Side-chain changes in a nanobody against a DUF4783 protein

The target is a DUF4783 domain-containing protein from Sphingobacterium, possibly a single domain of it: MITPNMADLNDTLLVELRTGNAKNIARFFGSNITLSILNEDGLYSKYQAEMLLQGFLSKNKPSAVKLLQKITNKTNYSYYVYQLSSNKNLFRVFIKISLSKSGQTIEEFRVEKQASK

The starting binder is a nanobody (VHH): DVQLQASGGGSVQAGGSLRLSCVASQNIDDSGSMGWYRQVPGSQRERVALIGFGYPLYAGSVEGRFTISRDNAKNSIYLQMNNLKPEDSAVYYCRAVGDDTYWGQGTQVTVSS

Modelled complex:
């Protein structure tokens, strides 16, 4: 059973990041996830990670999100790098996704503030 | 460097209340977070409460009993601890995350049966 969209969450992540909808992104979190938001780093439960991400997106409401890089030639994993714009701030969002027969799970979610230089 | 000063610990009977305070030596901006951890001898520090990006999070064992709050004007956070149980006995540490991670000195909380 193979579908064209099973291996790529890009369209979903772009929509949900742009709308700032942490709940819909968190549907793809594992029960525990490595989360790093602006130096708040740790291993969090799915619910805790959703709440931290929602807090970030509420204080930094996205105006634009674009894919900067996709790396898919690693066995069992894909990495997506997005640029998220909010007011005059730019952020880089790094997402590590594990690939399995049952679907795609976000294992790491990182947000770093982009330097203006 | 950020220095954190934690205070407000002490001894109380079960069912009692305590309020912990943590003052940072300089402003930790909105992109940072602050929280409380606790440690019982022989165990790792565990997260008790966190306030980051304006959203409070609690460990399940304290939800409904503890309340974290932040006063940005005083560079401070507080932990109001109600209905204390002997299981809450621990050294409580304040933590702040900005450019780096900073820990305060612990303050002992002892809850007797």

The site of interest on the target has two parts. One is an extended stretch from Ile37 to Tyr44, made of strand residues and a short loop at Leu38 and Asn39. The other is helical and includes Gln48, Met51, Leu52, Gly55, Phe56 and Lys59.

All structures and effects on binding here are computed, not measured. Residues are numbered sequentially along each chain, without an antibody numbering scheme. Mutations are always in the binder, and each trial is compared with the working design, the best one so far. At first that is the starting nanobody, which the prediction cannot place reliably on the target.

Trial 1 builds p.Leu50Lys/p.Leu57Asn, both in CDR2, and the variant is predicted to be the weaker binder. Two hydrophobic side chains become polar, one of them charged. Neither design has a dependable pose, so contacts cannot explain the difference. Both leucines stay.

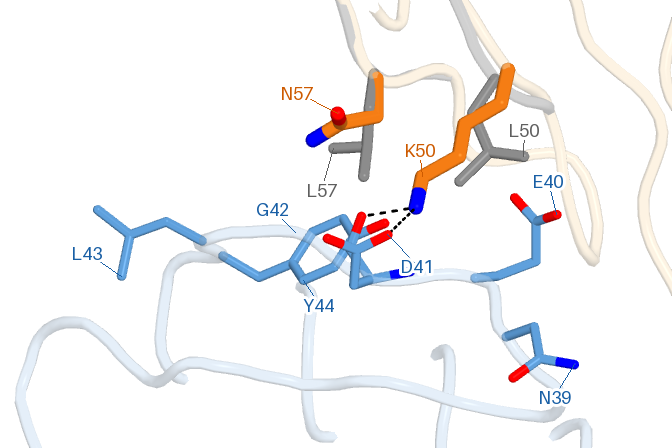
Superposed view of p.Leu50Lys/p.Leu57Asn near target Asn39 to Tyr44, with old side chains gray, new ones orange and target residues blue. The close-ups each come from a single predicted structure, whose polar contacts are dashed; a bond that most other predictions lack is treated as absent in the text.

In trial 2, p.Phe53Asn yields a binder expected to grip the target less firmly. A CDR2 aromatic ring gives way to a small amide. Lost hydrophobic surface may matter, but the placement remains uncertain, and the mutation is dropped.

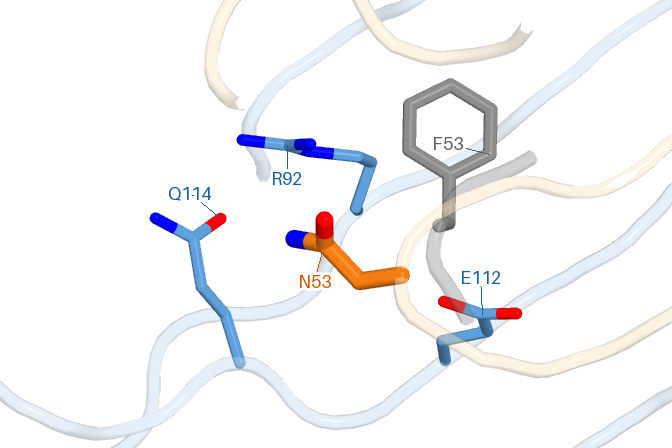
Superposed view of p.Phe53Asn with target Arg92, Glu112 and Gln114.

With p.Ser33Thr/p.Phe53Tyr in place, the trial 3 binder is predicted to underperform the working design. These conservative changes add a methyl group in CDR1 and a hydroxyl in CDR2. Their effects cannot be separated, no reliable pose emerges, and neither is kept.

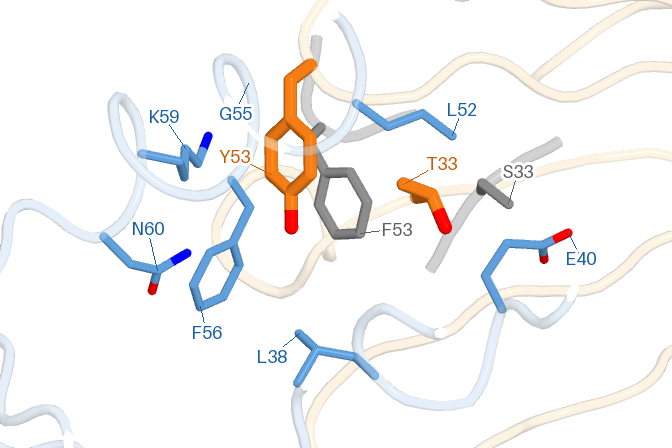
The p.Ser33Thr/p.Phe53Tyr pair with target residues including Glu40, Phe56 and Lys59.

Trial 4, p.Phe53Asp, weakens predicted affinity. A carboxylate is costly to bury and offers little of a ring's packing surface, although there are no trustworthy contacts to confirm that explanation. Phe53 remains.

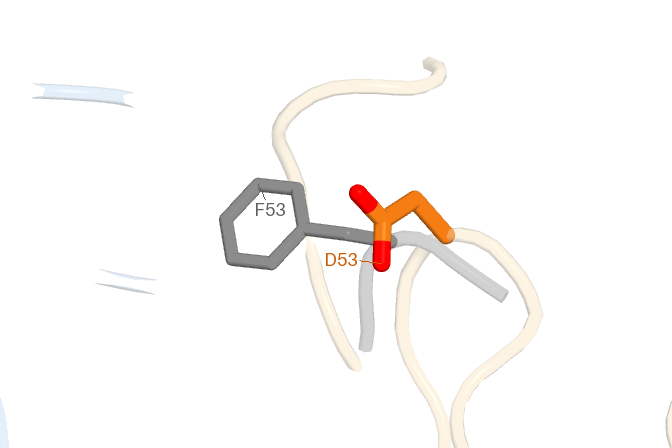
Superposed view of p.Phe53Asp, with no target residue near enough to draw.

Trial 5 makes p.Phe53Leu, and this variant is computed to be the weaker binder. Its position on the target is again unresolved. Since leucine is also hydrophobic, the result suggests that the size or shape of phenylalanine matters too. The starting design stands.

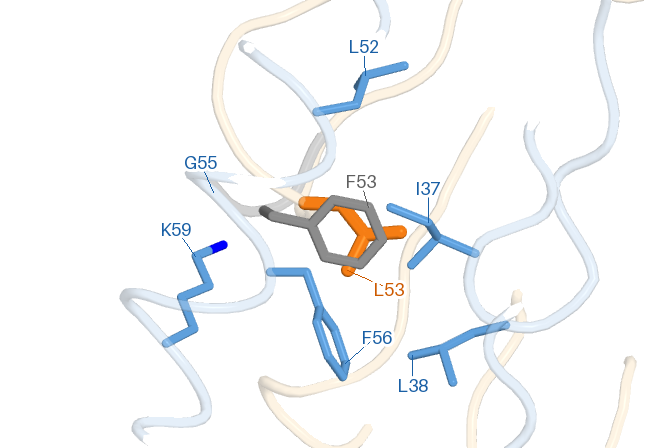
The p.Phe53Leu mutation with target Ile37, Leu38, Leu52, Gly55, Phe56 and Lys59.

In trial 6, p.Leu57Val/p.Thr101Val yields a binder predicted to grip more firmly. A credible pose now appears. Binder Val57 rests against Gln48 and Leu52 of the target helix, while Val101 in CDR3 only grazes target Asn39. A compact, branched side chain may fit against the helix more easily than leucine, but the pair is tested together and neither can take the credit alone. Both enter the working design.

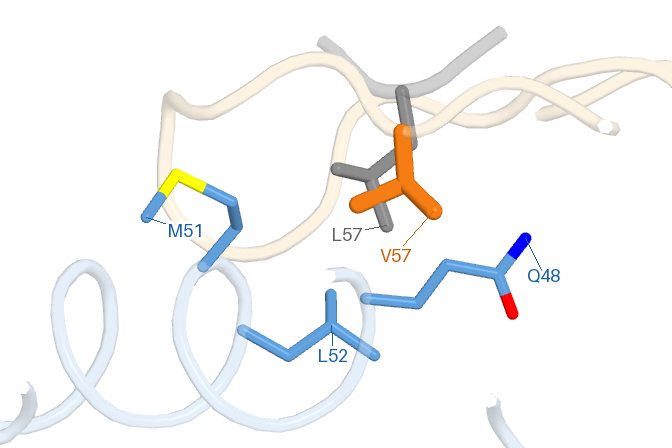
The p.Leu57Val mutation with target Gln48, Met51 and Leu52.

With p.Ser33Gly/p.Gly52Leu, the trial 7 binder is expected to fall short of the working design. Binder Ser33 donates a hydrogen bond to target Glu40, and binder Gly52 lies at the edge of contact with target Leu52. The variant has no settled pose. Removing the serine hydroxyl is a plausible cost, though the new leucine could also contribute. The pair is discarded.

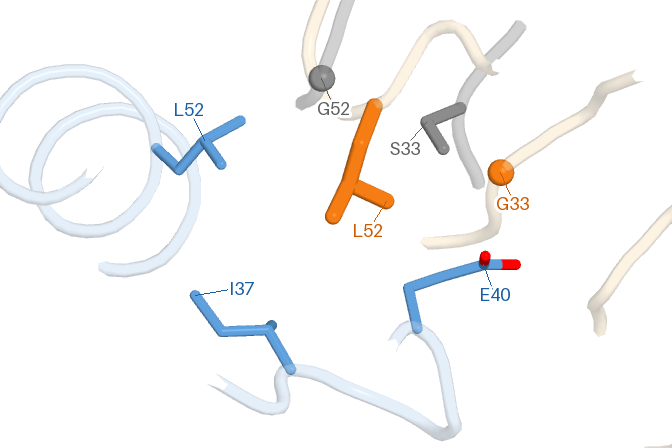
The p.Ser33Gly/p.Gly52Leu pair with target Ile37, Glu40 and Leu52.

Trial 8, p.Gly98Tyr in CDR3, improves predicted affinity. Binder Gly98 makes a backbone hydrogen bond to target Asn39, whereas the tyrosine merely brushes target Leu38 and Asn39. These contacts do not explain the gain. Replacing glycine may restrain the loop, but that is conjecture. Tyr98 is carried forward.

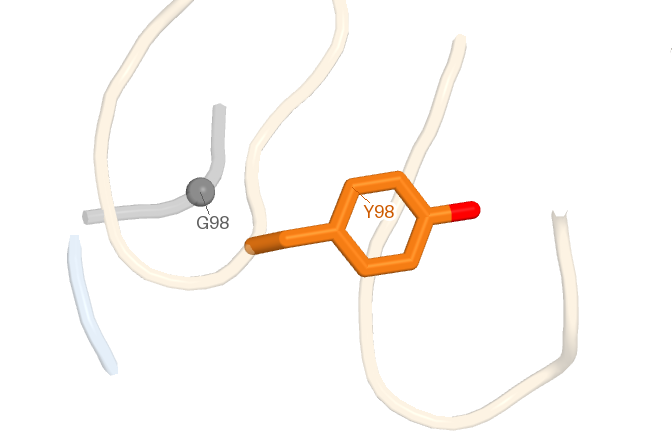
The p.Gly98Tyr mutation, with no target residue near enough to draw.

Trial 9 builds p.Phe53Ile/p.Tyr55Asn, a variant predicted to be by far the weaker binder. In the working design, binder Phe53 lies against target Ile37, Leu38, Gly55 and Phe56, and binder Tyr55 covers target Met51, Gln54 and Gly55. A glycine in a helix leaves an exposed patch on which a flat ring can sit. Removing both rings probably sacrifices that fit, and the pose becomes unreliable. Neither mutation is kept.

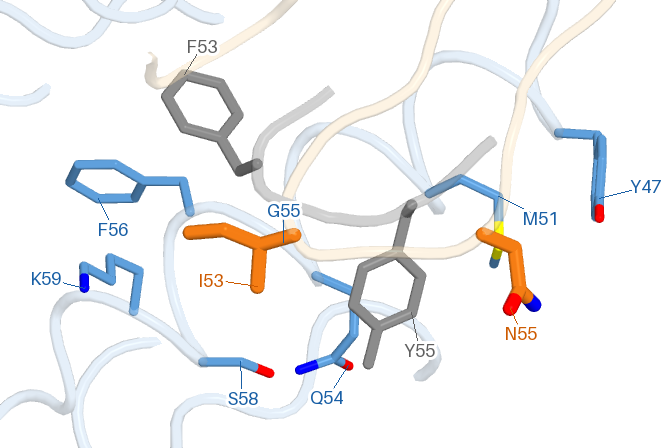
Superposed view of p.Phe53Ile/p.Tyr55Asn with target residues including Met51, Gly55 and Phe56.

In trial 10, p.Tyr55Gln yields a binder expected to grip much less firmly. The packing against target Met51, Gln54 and Gly55 gives way to an uncertain placement. This isolates binder position 55 and suggests that a flexible polar side chain cannot replace the ring. Tyr55 stays.

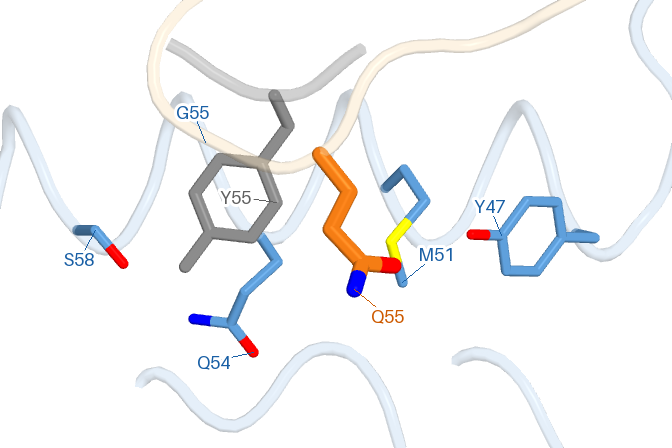
Superposed view of p.Tyr55Gln with target Tyr47, Met51, Gln54, Gly55 and Ser58.

With p.Leu50Asp/p.Val97Thr, the trial 11 binder is predicted to underperform the working design by a wide margin. Binder Leu50 lightly touches target Glu40 and Leu52, and binder Val97 leans on target Asn39. The variant cannot be placed with confidence. Aspartate may be repelled by Glu40, and threonine puts a hydroxyl where a methyl group was. Either could be responsible, and both are dropped.

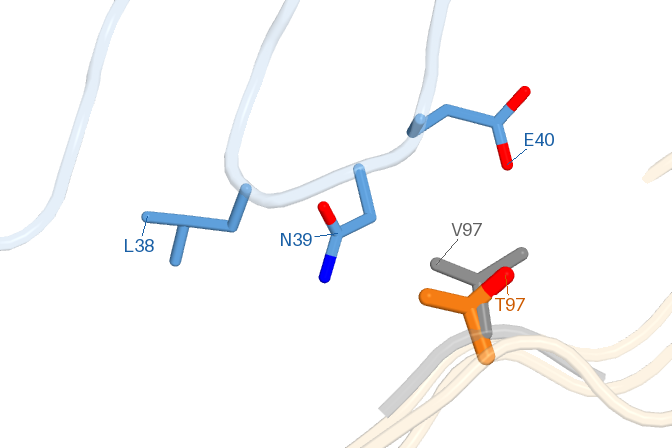
Superposed view of p.Val97Thr with target Leu38, Asn39 and Glu40.

Trial 12, p.Tyr55Leu, greatly weakens predicted affinity. The ring's contacts with the target helix are again replaced by an unresolved pose. As leucine and glutamine both fare badly, the likely need is for tyrosine's broad, flat shape, and perhaps its hydroxyl, beyond simple hydrophobicity. The working design is unchanged.

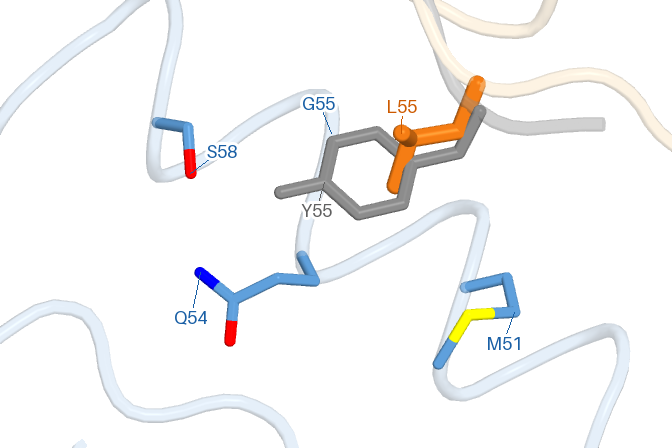
The p.Tyr55Leu mutation with target Met51, Gln54, Gly55 and Ser58.

Trial 13 makes p.Asp30Ser/p.Tyr55Lys, and the variant is computed to be much the weaker binder. Binder Asp30 in CDR1 sits against target Lys59, where its negative charge may help, and Tyr55 sits on the helix. No dependable pose survives. Given the earlier single mutations, losing tyrosine could account for the whole drop, so we learn little about Asp30. Both original residues remain.

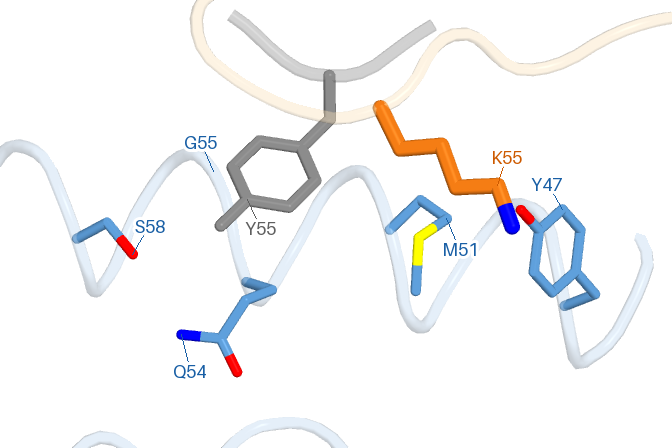
Superposed view of p.Tyr55Lys with target Tyr47, Met51, Gln54, Gly55 and Ser58.

In trial 14, p.Ser31Ala/p.Tyr98Arg yields a binder predicted to grip far less firmly. Binder Ser31 has only a glancing contact with target Lys59, as does Tyr98 with target Leu38 and Asn39. Such slight contacts do not explain why the variant loses its defined pose. The pair is set aside.

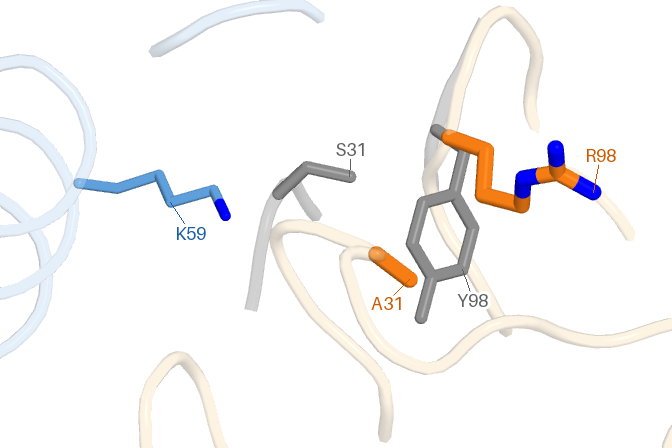
Superposed view of p.Ser31Ala/p.Tyr98Arg with target Lys59.

With p.Gly52Arg in place, the trial 15 binder is predicted to outbind the working design by a large margin. The glycine only skims target Leu52 and Gly55. Arginine reaches target Ile37, packing against it and hydrogen bonding to its backbone, so it probably fills unused space while supplying a donor to the strand.

The rest of the interface adjusts. Binder Ser31 now packs against target Lys59, Ser33 against target Glu40, and Val57 against target Tyr44. Meanwhile binder Phe53 lets go of target Ile37, and Tyr55 of target Gln54 and Gly55. Arg52 joins the working design.

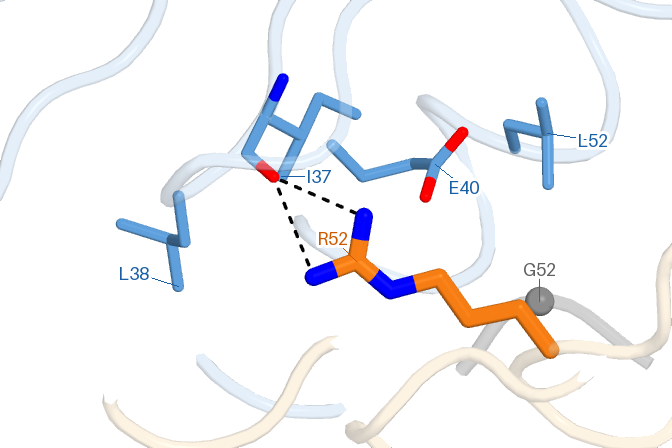
The p.Gly52Arg mutation with target Ile37, Leu38, Glu40 and Leu52.

Trial 16, p.Leu50Glu/p.Phe53Arg, sharply weakens predicted affinity. Binder Leu50 now rests on target Tyr44, and Phe53 on target Gly55 and Phe56. Putting charges into both largely nonpolar contacts probably costs packing and makes burial unfavorable. The pose is no longer reliable, and neither mutation is kept.

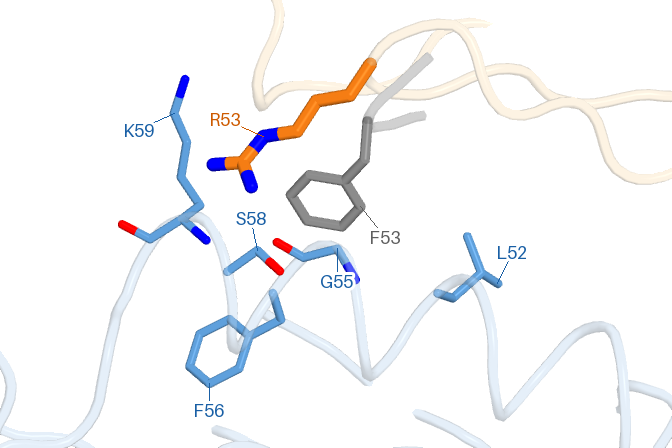
Superposed view of p.Phe53Arg with target Leu52, Gly55, Phe56, Ser58 and Lys59.

Trial 17 builds p.Arg52Tyr/p.Asp99Gln, and the variant is predicted to be the stronger binder. Tyr52 preserves arginine's packing and hydrogen bond to the backbone of target Ile37, and also lies against target Glu40 and Leu52. A positive charge therefore seems unnecessary here. In CDR3, Asp99 only grazes target Asn39, whereas Gln99 makes a backbone hydrogen bond to it. Binder Phe53 regains target Ile37, while Ser31 loses its packing against target Lys59. Either mutation could supply the gain, and both are kept.

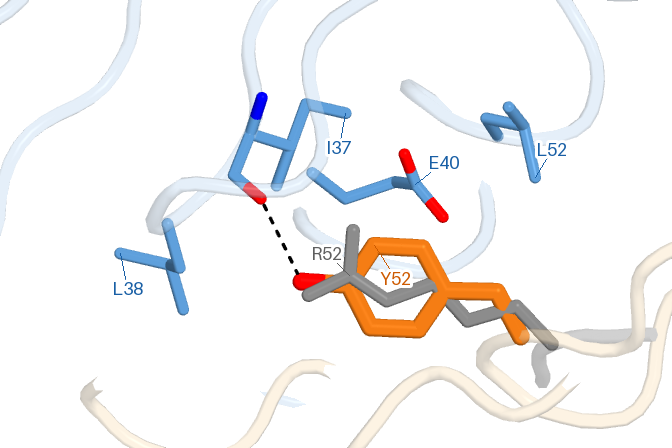
The p.Arg52Tyr mutation with target Ile37, Leu38, Glu40 and Leu52.

This last variant is the best design overall, with a confidently modelled interface and far better predicted binding than the start. It carries p.Gly52Tyr/p.Leu57Val/p.Gly98Tyr/p.Asp99Gln/p.Thr101Val.

Its sequence is: DVQLQASGGGSVQAGGSLRLSCVASQNIDDSGSMGWYRQVPGSQRERVALIYFGYPVYAGSVEGRFTISRDNAKNSIYLQMNNLKPEDSAVYYCRAVYQDVYWGQGTQVTVSS

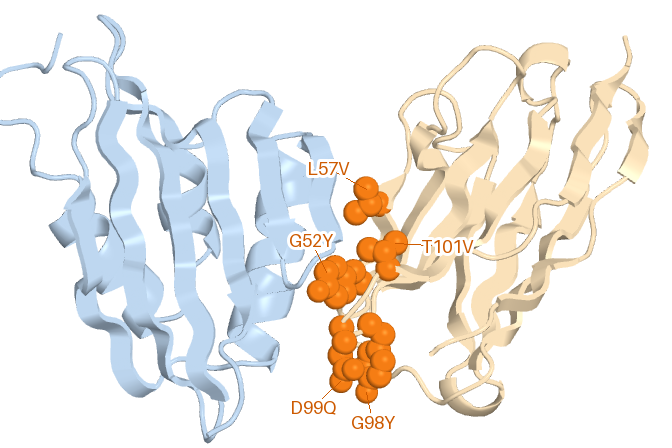
The final complex, with the target pale blue, the binder pale orange and side chains that differ from the start as orange spheres.

What the predictions favor against this target is a CDR2 that spans the helix and the neighboring strand. Binder position 52 does best with a large side chain able to hydrogen bond to the backbone of target Ile37, such as arginine or tyrosine. Position 53 favors phenylalanine, against target Ile37, Gly55, Phe56 and Lys59, and position 55 favors tyrosine, against target Met51 and Gly55. Nonpolar residues complete this surface, with Leu50 on target Tyr44 and Val57 on target Tyr44, Gln48 and Leu52.

Around that core, the modelled interface supplies polar partners. Target Glu40 receives a hydrogen bond from binder Ser33 and a salt bridge from Arg95. Binder Val97 packs against target Asn39 and Glu40, Gln99 makes a backbone hydrogen bond to target Asn39, and Tyr98 is favored over glycine for unclear reasons. Binder Arg47, in the framework, bonds to the backbone of target Leu43 and rests on target Tyr44, while Tyr58 makes a backbone hydrogen bond to target Gln48. Arg47, Tyr58 and Arg95 are never varied, so their importance is inferred from the structure alone.

The predictions argue most clearly against replacing Phe53 or Tyr55, even with leucine. More tentatively, because those changes come in pairs, they discourage a charge at position 50, the loss of Ser33 and a polar residue at 57 or 97.